# Minibinder mutations against D-alanine–D-alanine ligase

The target is D-alanine–D-alanine ligase from Helicobacter hepaticus.

Target sequence: MKFDVLFGGVSFEHEISIVSAVALKKVLGESIGNFIFLDSSHRFYLIPLDSMKSKLFSSGDYKKCTEIFLQRGAFVKKTFFGFKPIIPHTLINLIHGADGEDGSVSALLDFYHLPFIGPRIESSVMSFNKVFTKIFAAQRGVKVLDYEILTRANPHLKHIAYPIILKPARLGSSIGVSVINEEKELDYGRDLAFEYDDTIIAESFKSGVKEYNLAGCRVKNGSQDEYRFSIIEEPSKKELLDFERKYLDFSRTAQVLQADISSALVAKLQENFMKLYENAFEGALIRCDFFVIDDEVYLNEINPIPGSMANYLFEDFVGVLTELAYNLPKKHSIKVSYKYIEQIHYAKGK

Starting binder sequence: MPDLDFLALRWLIAFLRMQLLGGRSPDRERNERIMREAERIAGEGVRRGETFVQVFFKIFLTVRENSRQPNHVWFLDRLFQMLIRFR

The two are predicted to dock like this:
Amino acid sequence: MKFDVLFGGVSFEHEISIVSAVALKKVLGESIGNFIFLDSSHRFYLIPLDSMKSKLFSSGDYKKCTEIFLQRGAFVKKTFFGFKPIIPHTLINLIHGADGEDGSVSALLDFYHLPFIGPRIESSVMSFNKVFTKIFAAQRGVKVLDYEILTRANPHLKHIAYPIILKPARLGSSIGVSVINEEKELDYGRDLAFEYDDTIIAESFKSGVKEYNLAGCRVKNGSQDEYRFSIIEEPSKKELLDFERKYLDFSRTAQVLQADISSALVAKLQENFMKLYENAFEGALIRCDFFVIDDEVYLNEINPIPGSMANYLFEDFVGVLTELAYNLPKKHSIKVSYKYIEQIHYAKGK
Amino acid sequence: MPDLDFLALRWLIAFLRMQLLGGRSPDRERNERIMREAERIAGEGVRRGETFVQVFFKIFLTVRENSRQPNHVWFLDRLFQMLIRFR
Repeated sequence: MKFDVLFGGVSFEHEISIVSAVALKKVLGESIGNFIFLDSSHRFYLIPLDSMKSKLFSSGDYKKCTEIFLQRGAFVKKTFFGFKPIIPHTLINLIHGADGEDGSVSALLDFYHLPFIGPRIESSVMSFNKVFTKIFAAQRGVKVLDYEILTRANPHLKHIAYPIILKPARLGSSIGVSVINEEKELDYGRDLAFEYDDTIIAESFKSGVKEYNLAGCRVKNGSQDEYRFSIIEEPSKKELLDFERKYLDFSRTAQVLQADISSALVAKLQENFMKLYENAFEGALIRCDFFVIDDEVYLNEINPIPGSMANYLFEDFVGVLTELAYNLPKKHSIKVSYKYIEQIHYAKGK
Repeated sequence: MPDLDFLALRWLIAFLRMQLLGGRSPDRERNERIMREAERIAGEGVRRGETFVQVFFKIFLTVRENSRQPNHVWFLDRLFQMLIRFR
């Protein structure tokens, strides 16, 4: 099976999306169909496989590539006599941040009836806005840390005690995030977070908390649901044990290893993942970032389009994507009818 | 410097600059000096063909030893974890 990789978009994470797509080229290899770049002016370009280098984008030379457009069921290119569809494959939405994760690109792809791997409109909105994520998690019986919502109109803390962490409501990749240890730092941290969003979240900050990342998706339907889970990553473990080695000797630790945790904790993390995923994230390969405090699992964040699709956490990444592509949600077809207008006219004549 | 490392370095410098010099920083003059040194280290690393990890570590040490704001070290660690996933 081949995949079309959709990347770029208009967000603070534009260049991260390009980096992610370039990295994914090596991982997907022969499974790559087309690279489709969405530029900062919302134009689509078909990028040749041998041109997928970061310089193409930073130089503006991507504009020399074929511009393509959406029609129902396909991307098309303009020809002398009209429009010709490009050869379609299942899309991977690799647009990080606002365009790709806020529901905009999902809505566009659904509207034009394009099959894609990625969050749908509702799950995009729910996971992109951290306020909605906390409400959603609570409804699904998944714990979150206590928090306050700050806005420019109401920027003051009410009851939460330092240290705190400030996060823009609608941005990933730790951009604009600050740990605030005391009152004198608050103005600085709020200024940074408000550069990115009019709404920010203040949470109690707990240093030394165990963090675990789990990626996965649901790939089977019928009489039994089946999940494909990644290994579980503990992203902060190495900095505690060997600070210099974490940053200098990277060759030995290029691969991520399964976290050293009990099978019981693995099962708890997977259970919480399923509570969040089921009937919400079908069609997407997501990563959930959890905290564990006193053996209790708390949701930190849902990443509905994880960096490089979290490929580094899977042994058979292409296999998982292939299974997911065969089980994508289907858009409802609605027949347009005028019979109710005709019925009204008939009744009116009576 | 490999193509992906160069992009990662550009991101590091851009977001480090926003963290050090954005908002109403209480230590702006100190943070400006740190930012200038970080930019010098980055430029030298590019000229010498160093990897992103090699350059990052030098910048990290510079920030750790000179910043009065613990958030800057925490931010760099989280940014590093994000950026290395794209290699």

All structures and changes in binding described here come from computation, not measurement.

## Step 1: Leu20Lys

Problem: How does the binder mutation Leu20Lys affect complex formation?

Solution: Complex formation is predicted to be disfavoured. Leu20, in binder helix 1, only grazes target Tyr188, and the variant cannot be placed reliably, so the cause is unclear. The starting sequence remains the working design, the reference for each step until something betters it.

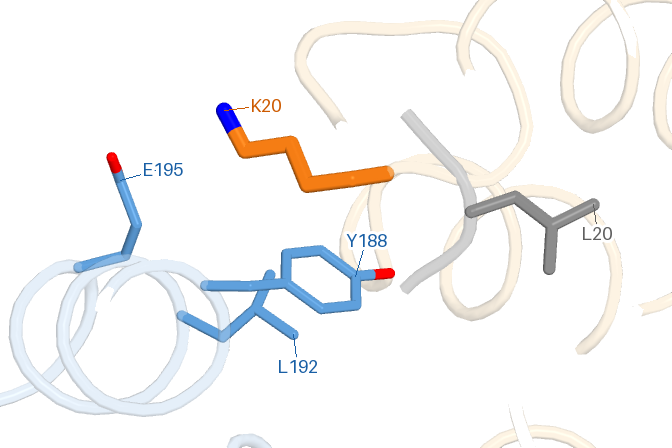
Leu20Lys overlaid on the earlier pose, with the old side chain gray, the new one orange, and target Tyr188, Leu192 and Glu195 blue. In every panel, a dashed line is a polar contact in that particular model; the text goes by what most predictions agree on, which may be fewer bonds.

## Step 2: Gln19Ile + Leu20Met

Problem: Does Gln19Ile + Leu20Met leave binding intact?

Solution: No, it impairs predicted binding. In helix 1, Gln19 hydrogen-bonds to the backbone of target Val177, which isoleucine's side chain cannot do. That may be the cost, but the variant's pose is uncertain and Leu20Met could contribute.

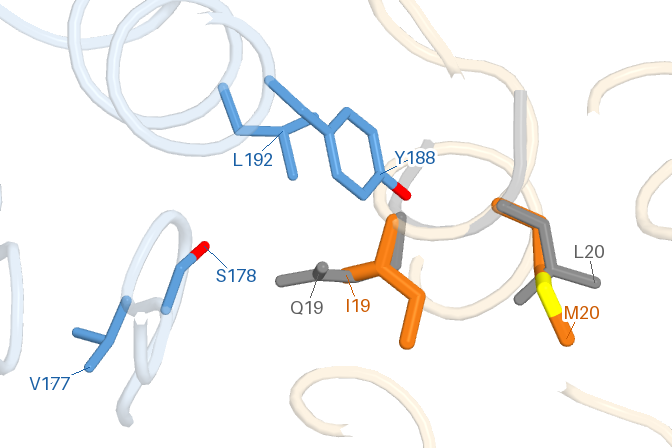
Gln19Ile + Leu20Met overlaid on the earlier pose, near target Val177 and Tyr188.

## Step 3: Arg24Ile

Problem: Would the Arg24Ile variant bind better or worse than the working design?

Solution: Worse, by prediction. Arg24, in a binder loop, forms salt bridges with target Asp187 and Asp191. No dependable pose emerges with isoleucine, whose uncharged side chain probably suits this acidic patch poorly.

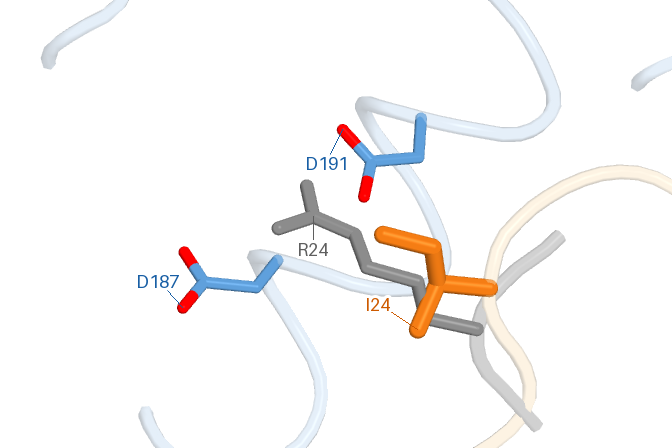
Arg24Ile beside target Asp187 and Asp191.

## Step 4: Asp3Glu

Problem: Could Asp3Glu give the binder a tighter hold?

Solution: No, the predicted hold stays similar. At the start of helix 1, either acid hydrogen-bonds to the side chain and backbone of target Ser54. Glutamate also reaches target Lys53, without evident benefit, and Asp3 stays.

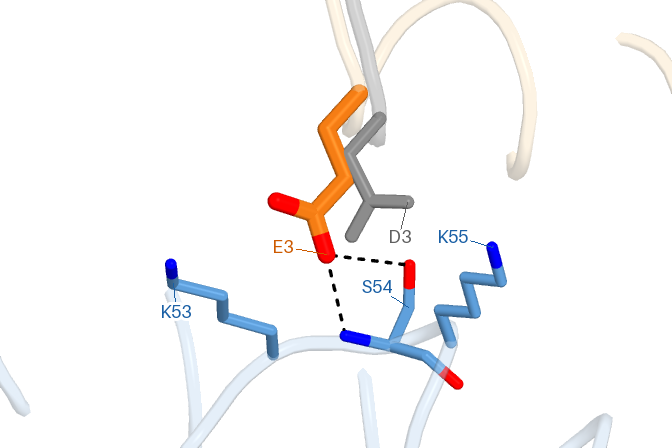
Asp3Glu with target Lys53, Ser54 and Lys55.

## Step 5: Arg10Lys + Ser25Ile

Problem: What does Arg10Lys + Ser25Ile do to complex formation?

Solution: It is predicted to be disfavoured. Arg10 in helix 1 pairs with target Glu15, while the loop's Ser25 rests against target Tyr188. Shorter reach at position 10 or extra bulk at 25 could be responsible, but the variant has no trustworthy pose to consult.

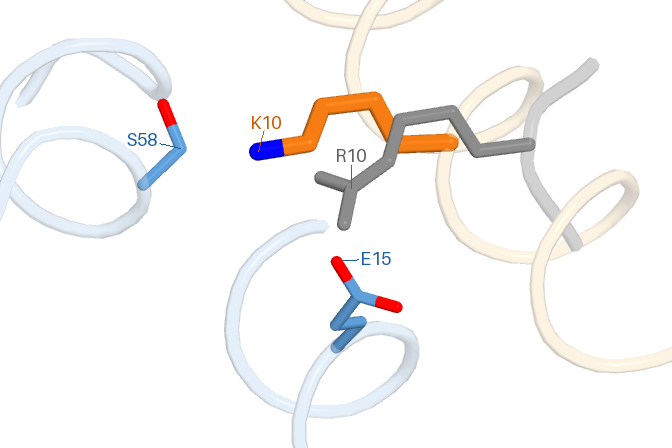
Arg10Lys near target Glu15 and Ser58.

## Step 6: Leu20Asp + Arg78Glu

Problem: Does binding survive Leu20Asp + Arg78Glu intact?

Solution: No, it is expected to suffer. Arg78 in helix 4 forms a salt bridge with target Glu211, so reversing its charge plausibly brings repulsion. The new contacts are unresolved, and placing aspartate near target Tyr188 may also matter.

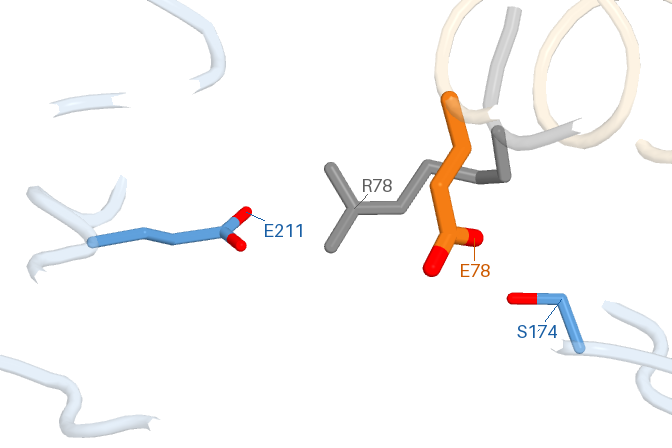
Arg78Glu overlaid on the earlier pose, near target Ser174 and Glu211.

## Step 7: Ala8Lys

Problem: Would the Ala8Lys variant bind better or worse than the working design?

Solution: Far better, by prediction, and Lys8 is carried forward. Neither residue at this helix 1 position touches the target consistently, so direct contacts do not explain the gain. Elsewhere, binder Phe15 picks up target Phe12, and binder Phe86 adds target Ala23 and Ser308.

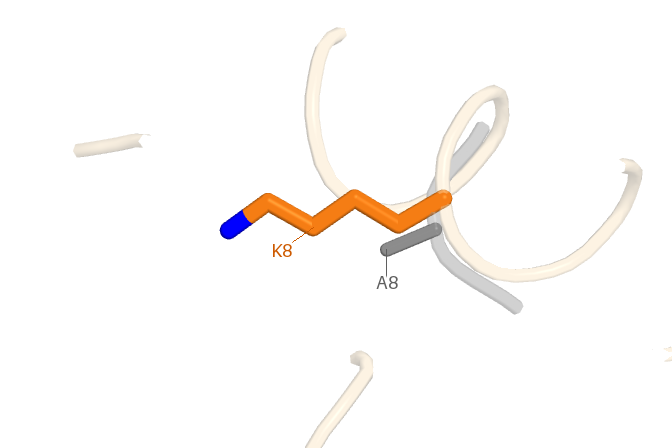
Ala8Lys, with no target residue close enough to draw.

## Step 8: Phe15Glu

Problem: Could Phe15Glu tighten the binder's hold?

Solution: No, the modelled hold is far looser. Phe15 in helix 1 lies against target Phe12 and Ile175. The variant cannot be positioned with confidence, but trading an aromatic ring for a charge probably sacrifices this hydrophobic packing.

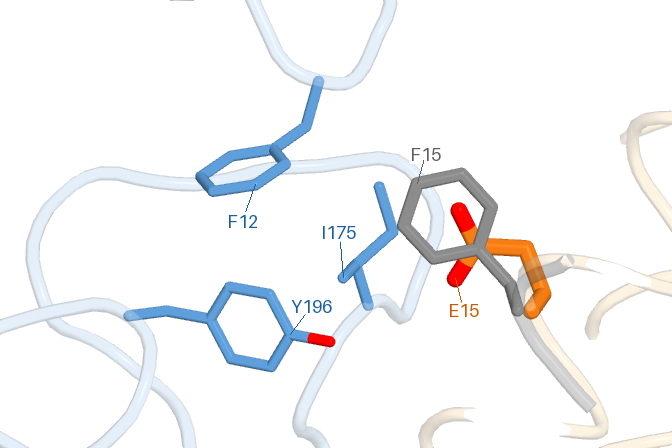
Phe15Glu overlaid on the earlier pose, near target Phe12, Ile175 and Tyr196.

## Step 9: Leu20Lys + Arg85Lys

Problem: How does complex formation respond to Leu20Lys + Arg85Lys?

Solution: It is predicted to be disfavoured. Lys85 in helix 4 preserves arginine's contacts with target Glu233 and Tyr312. Lys20 gains a salt bridge to target Glu195, but binder residues 20 and 72 lose hydrogen bonds to target Tyr188. Step 1 casts suspicion on Leu20Lys without clearing Arg85Lys.

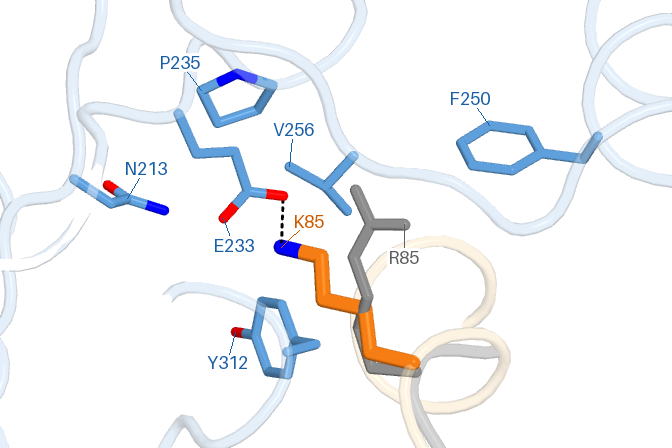
Arg85Lys with target Glu233 and Tyr312.

## Step 10: Ala14Lys + Leu61Arg

Problem: Does Ala14Lys + Leu61Arg leave binding intact?

Solution: Yes, and predicted binding improves, so both mutations join the working design. Where Ala14 has no lasting contact, Lys14 forms a salt bridge with target Glu15, taking over from its helix 1 neighbour Arg10. In helix 3, position 61 exchanges packing against target Phe243 for a salt bridge with target Glu244. This step alone cannot apportion the credit.

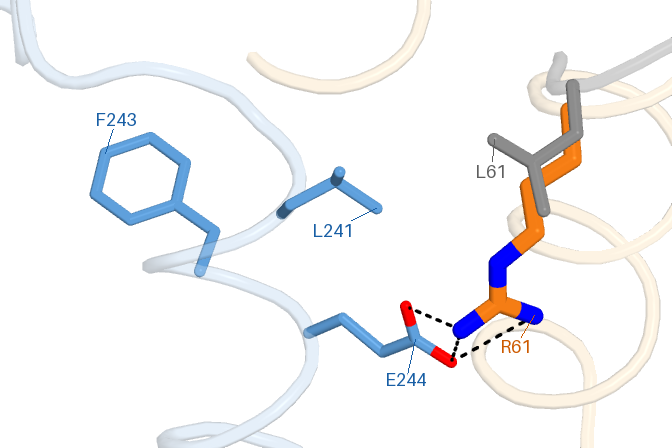
Leu61Arg beside target Leu241, Phe243 and Glu244.

## Step 11: Gln19Arg

Problem: Would the Gln19Arg variant bind better or worse than the working design?

Solution: Neither; predicted binding is about the same, and Gln19 stays. Arginine keeps the hydrogen bond to target Val177 and adds contacts with target Ser178 and Leu192. Losses elsewhere, including binder Arg78's salt bridge, may offset these additions.

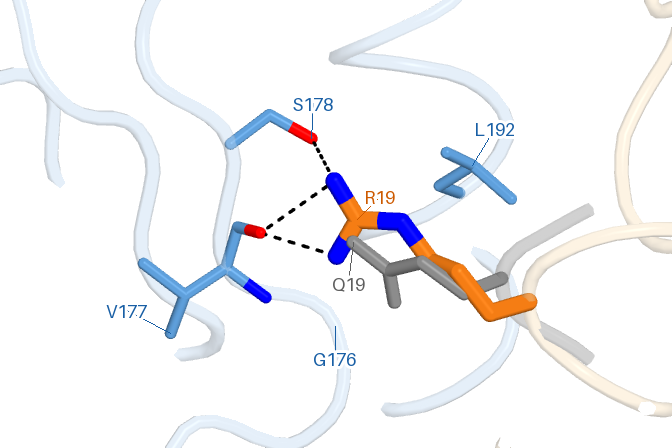
Gln19Arg with target Val177, Ser178 and Leu192.

## Step 12: Lys8Ala

Problem: Could Lys8Ala give the binder a firmer grip?

Solution: No, the computed grip is looser. In the working design Lys8 now touches target Val19, and alanine loses that contact. This supports keeping lysine, although its advantage in step 7 appears without the contact, so Val19 is unlikely to be the whole explanation.

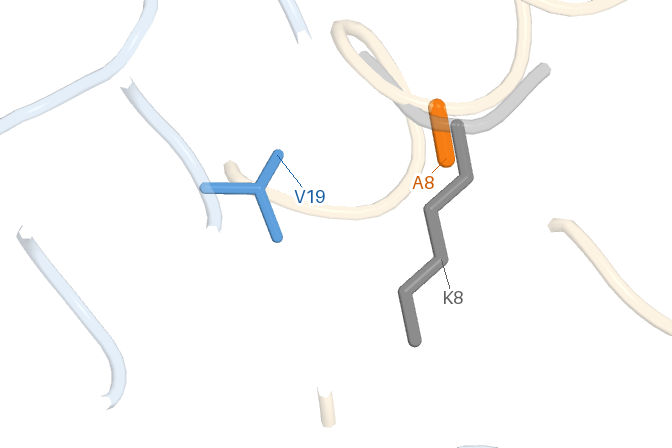
Lys8Ala near target Val19.

## Step 13: Arg61Ala

Problem: What is the effect of Arg61Ala on complex formation?

Solution: It is predicted to be essentially unaffected. Alanine gives up the salt bridge to target Glu244, which therefore seems dispensable. This points to Lys14 as the likelier source of the gain in step 10. With no improvement, Arg61 remains.

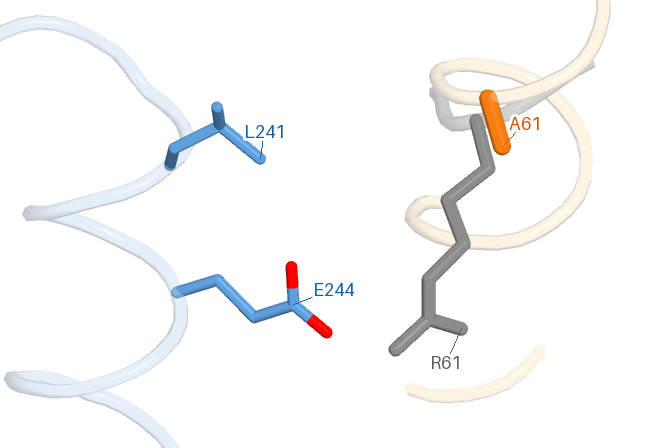
Arg61Ala beside target Leu241 and Glu244.

## Step 14: Arg24Pro

Problem: Does Arg24Pro leave binding intact?

Solution: No, modelled binding is impaired. Proline still touches target Asp191 but, lacking both a charge and a backbone NH, loses arginine's salt bridge and backbone hydrogen bond to it. Together with step 3, this suggests that nonpolar contact is not enough here.

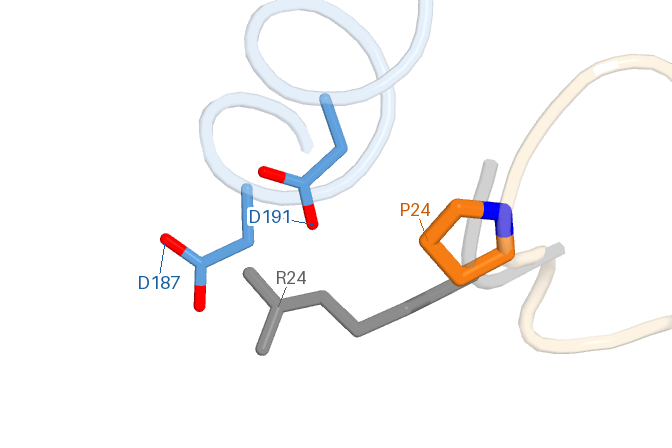
Arg24Pro with target Asp187 and Asp191.

## Step 15: Asp3Glu

Problem: Would the Asp3Glu variant bind better or worse than the current working design?

Solution: Worse, by prediction. Asp3 now makes three kinds of hydrogen bond with target Ser54, and glutamate retains only the bond to the serine's backbone. In step 4 the same mutation preserves the bonding and is neutral, so the longer acid's fit seems to depend on the surrounding design.

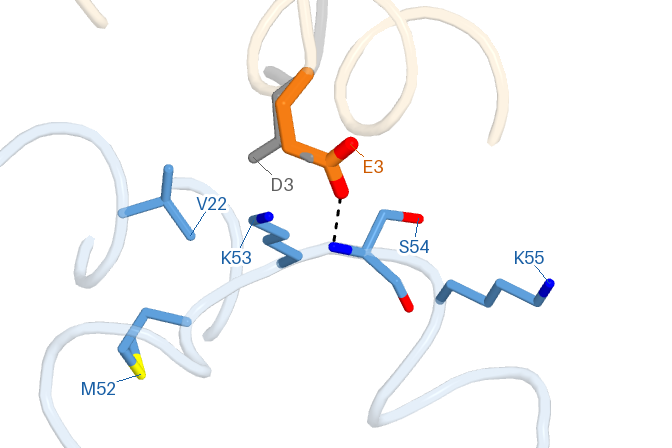
Asp3Glu near target Lys53 and Ser54.

## Step 16: Leu4Lys + Gln54Ile

Problem: Could Leu4Lys + Gln54Ile strengthen the binder's hold?

Solution: No, a looser hold is predicted. Leu4 in helix 1 nestles against target Val19, Val22 and Ala23, whereas lysine only skims the surface. Binder position 54, in helix 3, makes marginal contact before and after. Lost hydrophobic packing at position 4 is the likelier cause, though neither mutation is tested alone.

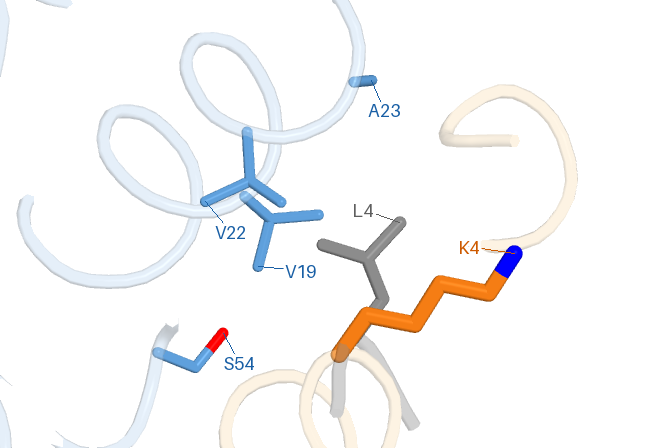
Leu4Lys with target Val19, Val22 and Ala23.

## Step 17: Trp11Val

Problem: How does Trp11Val affect complex formation?

Solution: It is predicted to be strongly favoured, and Val11 is kept. Valine retains tryptophan's packing against target Glu15 and Ile16 but gives up target Phe12, Ser173 and Ile175. Binder Lys14 takes over the hydrogen bond to Phe12's backbone, and binder Phe6 and Leu7 gain contacts with target Ser54 and Val22, respectively. The smaller side chain may let helix 1 settle more snugly.

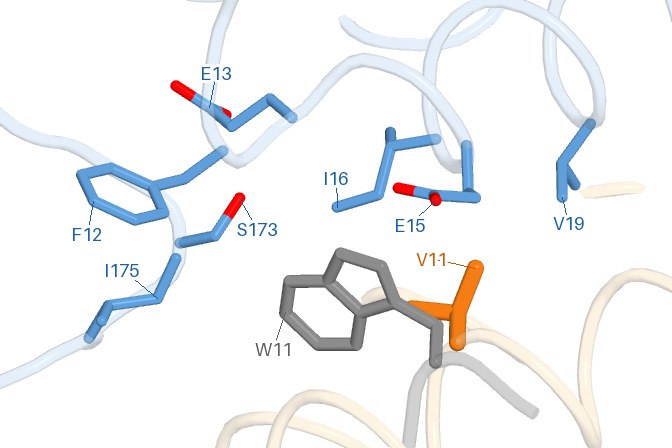
Trp11Val among target Phe12, Glu15, Ile16 and Ile175.

## What this target wants from a binder

The best design carries Ala8Lys + Trp11Val + Ala14Lys + Leu61Arg and is predicted to bind far better than the start.

Final binder sequence: MPDLDFLKLRVLIKFLRMQLLGGRSPDRERNERIMREAERIAGEGVRRGETFVQVFFKIFRTVRENSRQPNHVWFLDRLFQMLIRFR

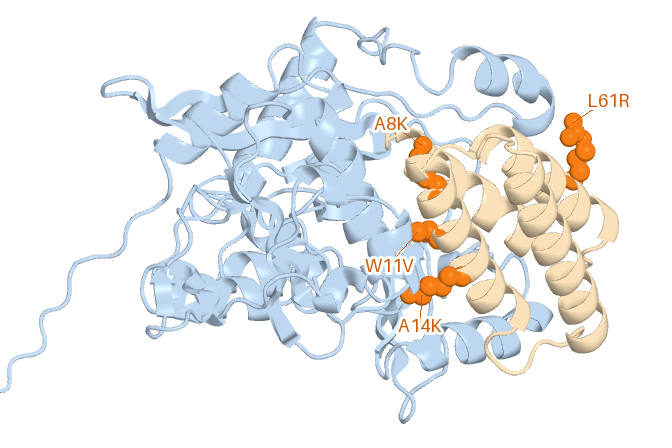
The final complex, with the target pale blue, the binder pale orange and side chains that differ from the start as orange spheres.

Along binder helix 1, the predictions favour hydrophobic Leu4 and Phe15 against nonpolar target surfaces, and compact valine over tryptophan at position 11. They also favour lysine at 8, for unclear reasons, and probably lysine at 14, facing target Glu15. The preferred polar anchors are Asp3 at target Ser54, a hydrogen-bond donor at position 19 for the backbone of target Val177, and Arg24 at target Asp191.

Further along the modelled binder, Phe57, Phe60 and Phe80 gather around target Leu240, Trp74 covers target Val177 and Val179, and Phe86 meets target Ile16 and Val19, though none is tested by mutation. Binder Arg78 and Arg85 pair with target Glu211 and Glu233, while position 61 tolerates alanine.

The predictions argue most strongly against glutamate at binder position 15, and also against lysine at 20 and isoleucine or proline at 24. With less certainty, since the evidence comes from paired mutations, they discourage lysine at 4, isoleucine at 19 and charge reversal at 78.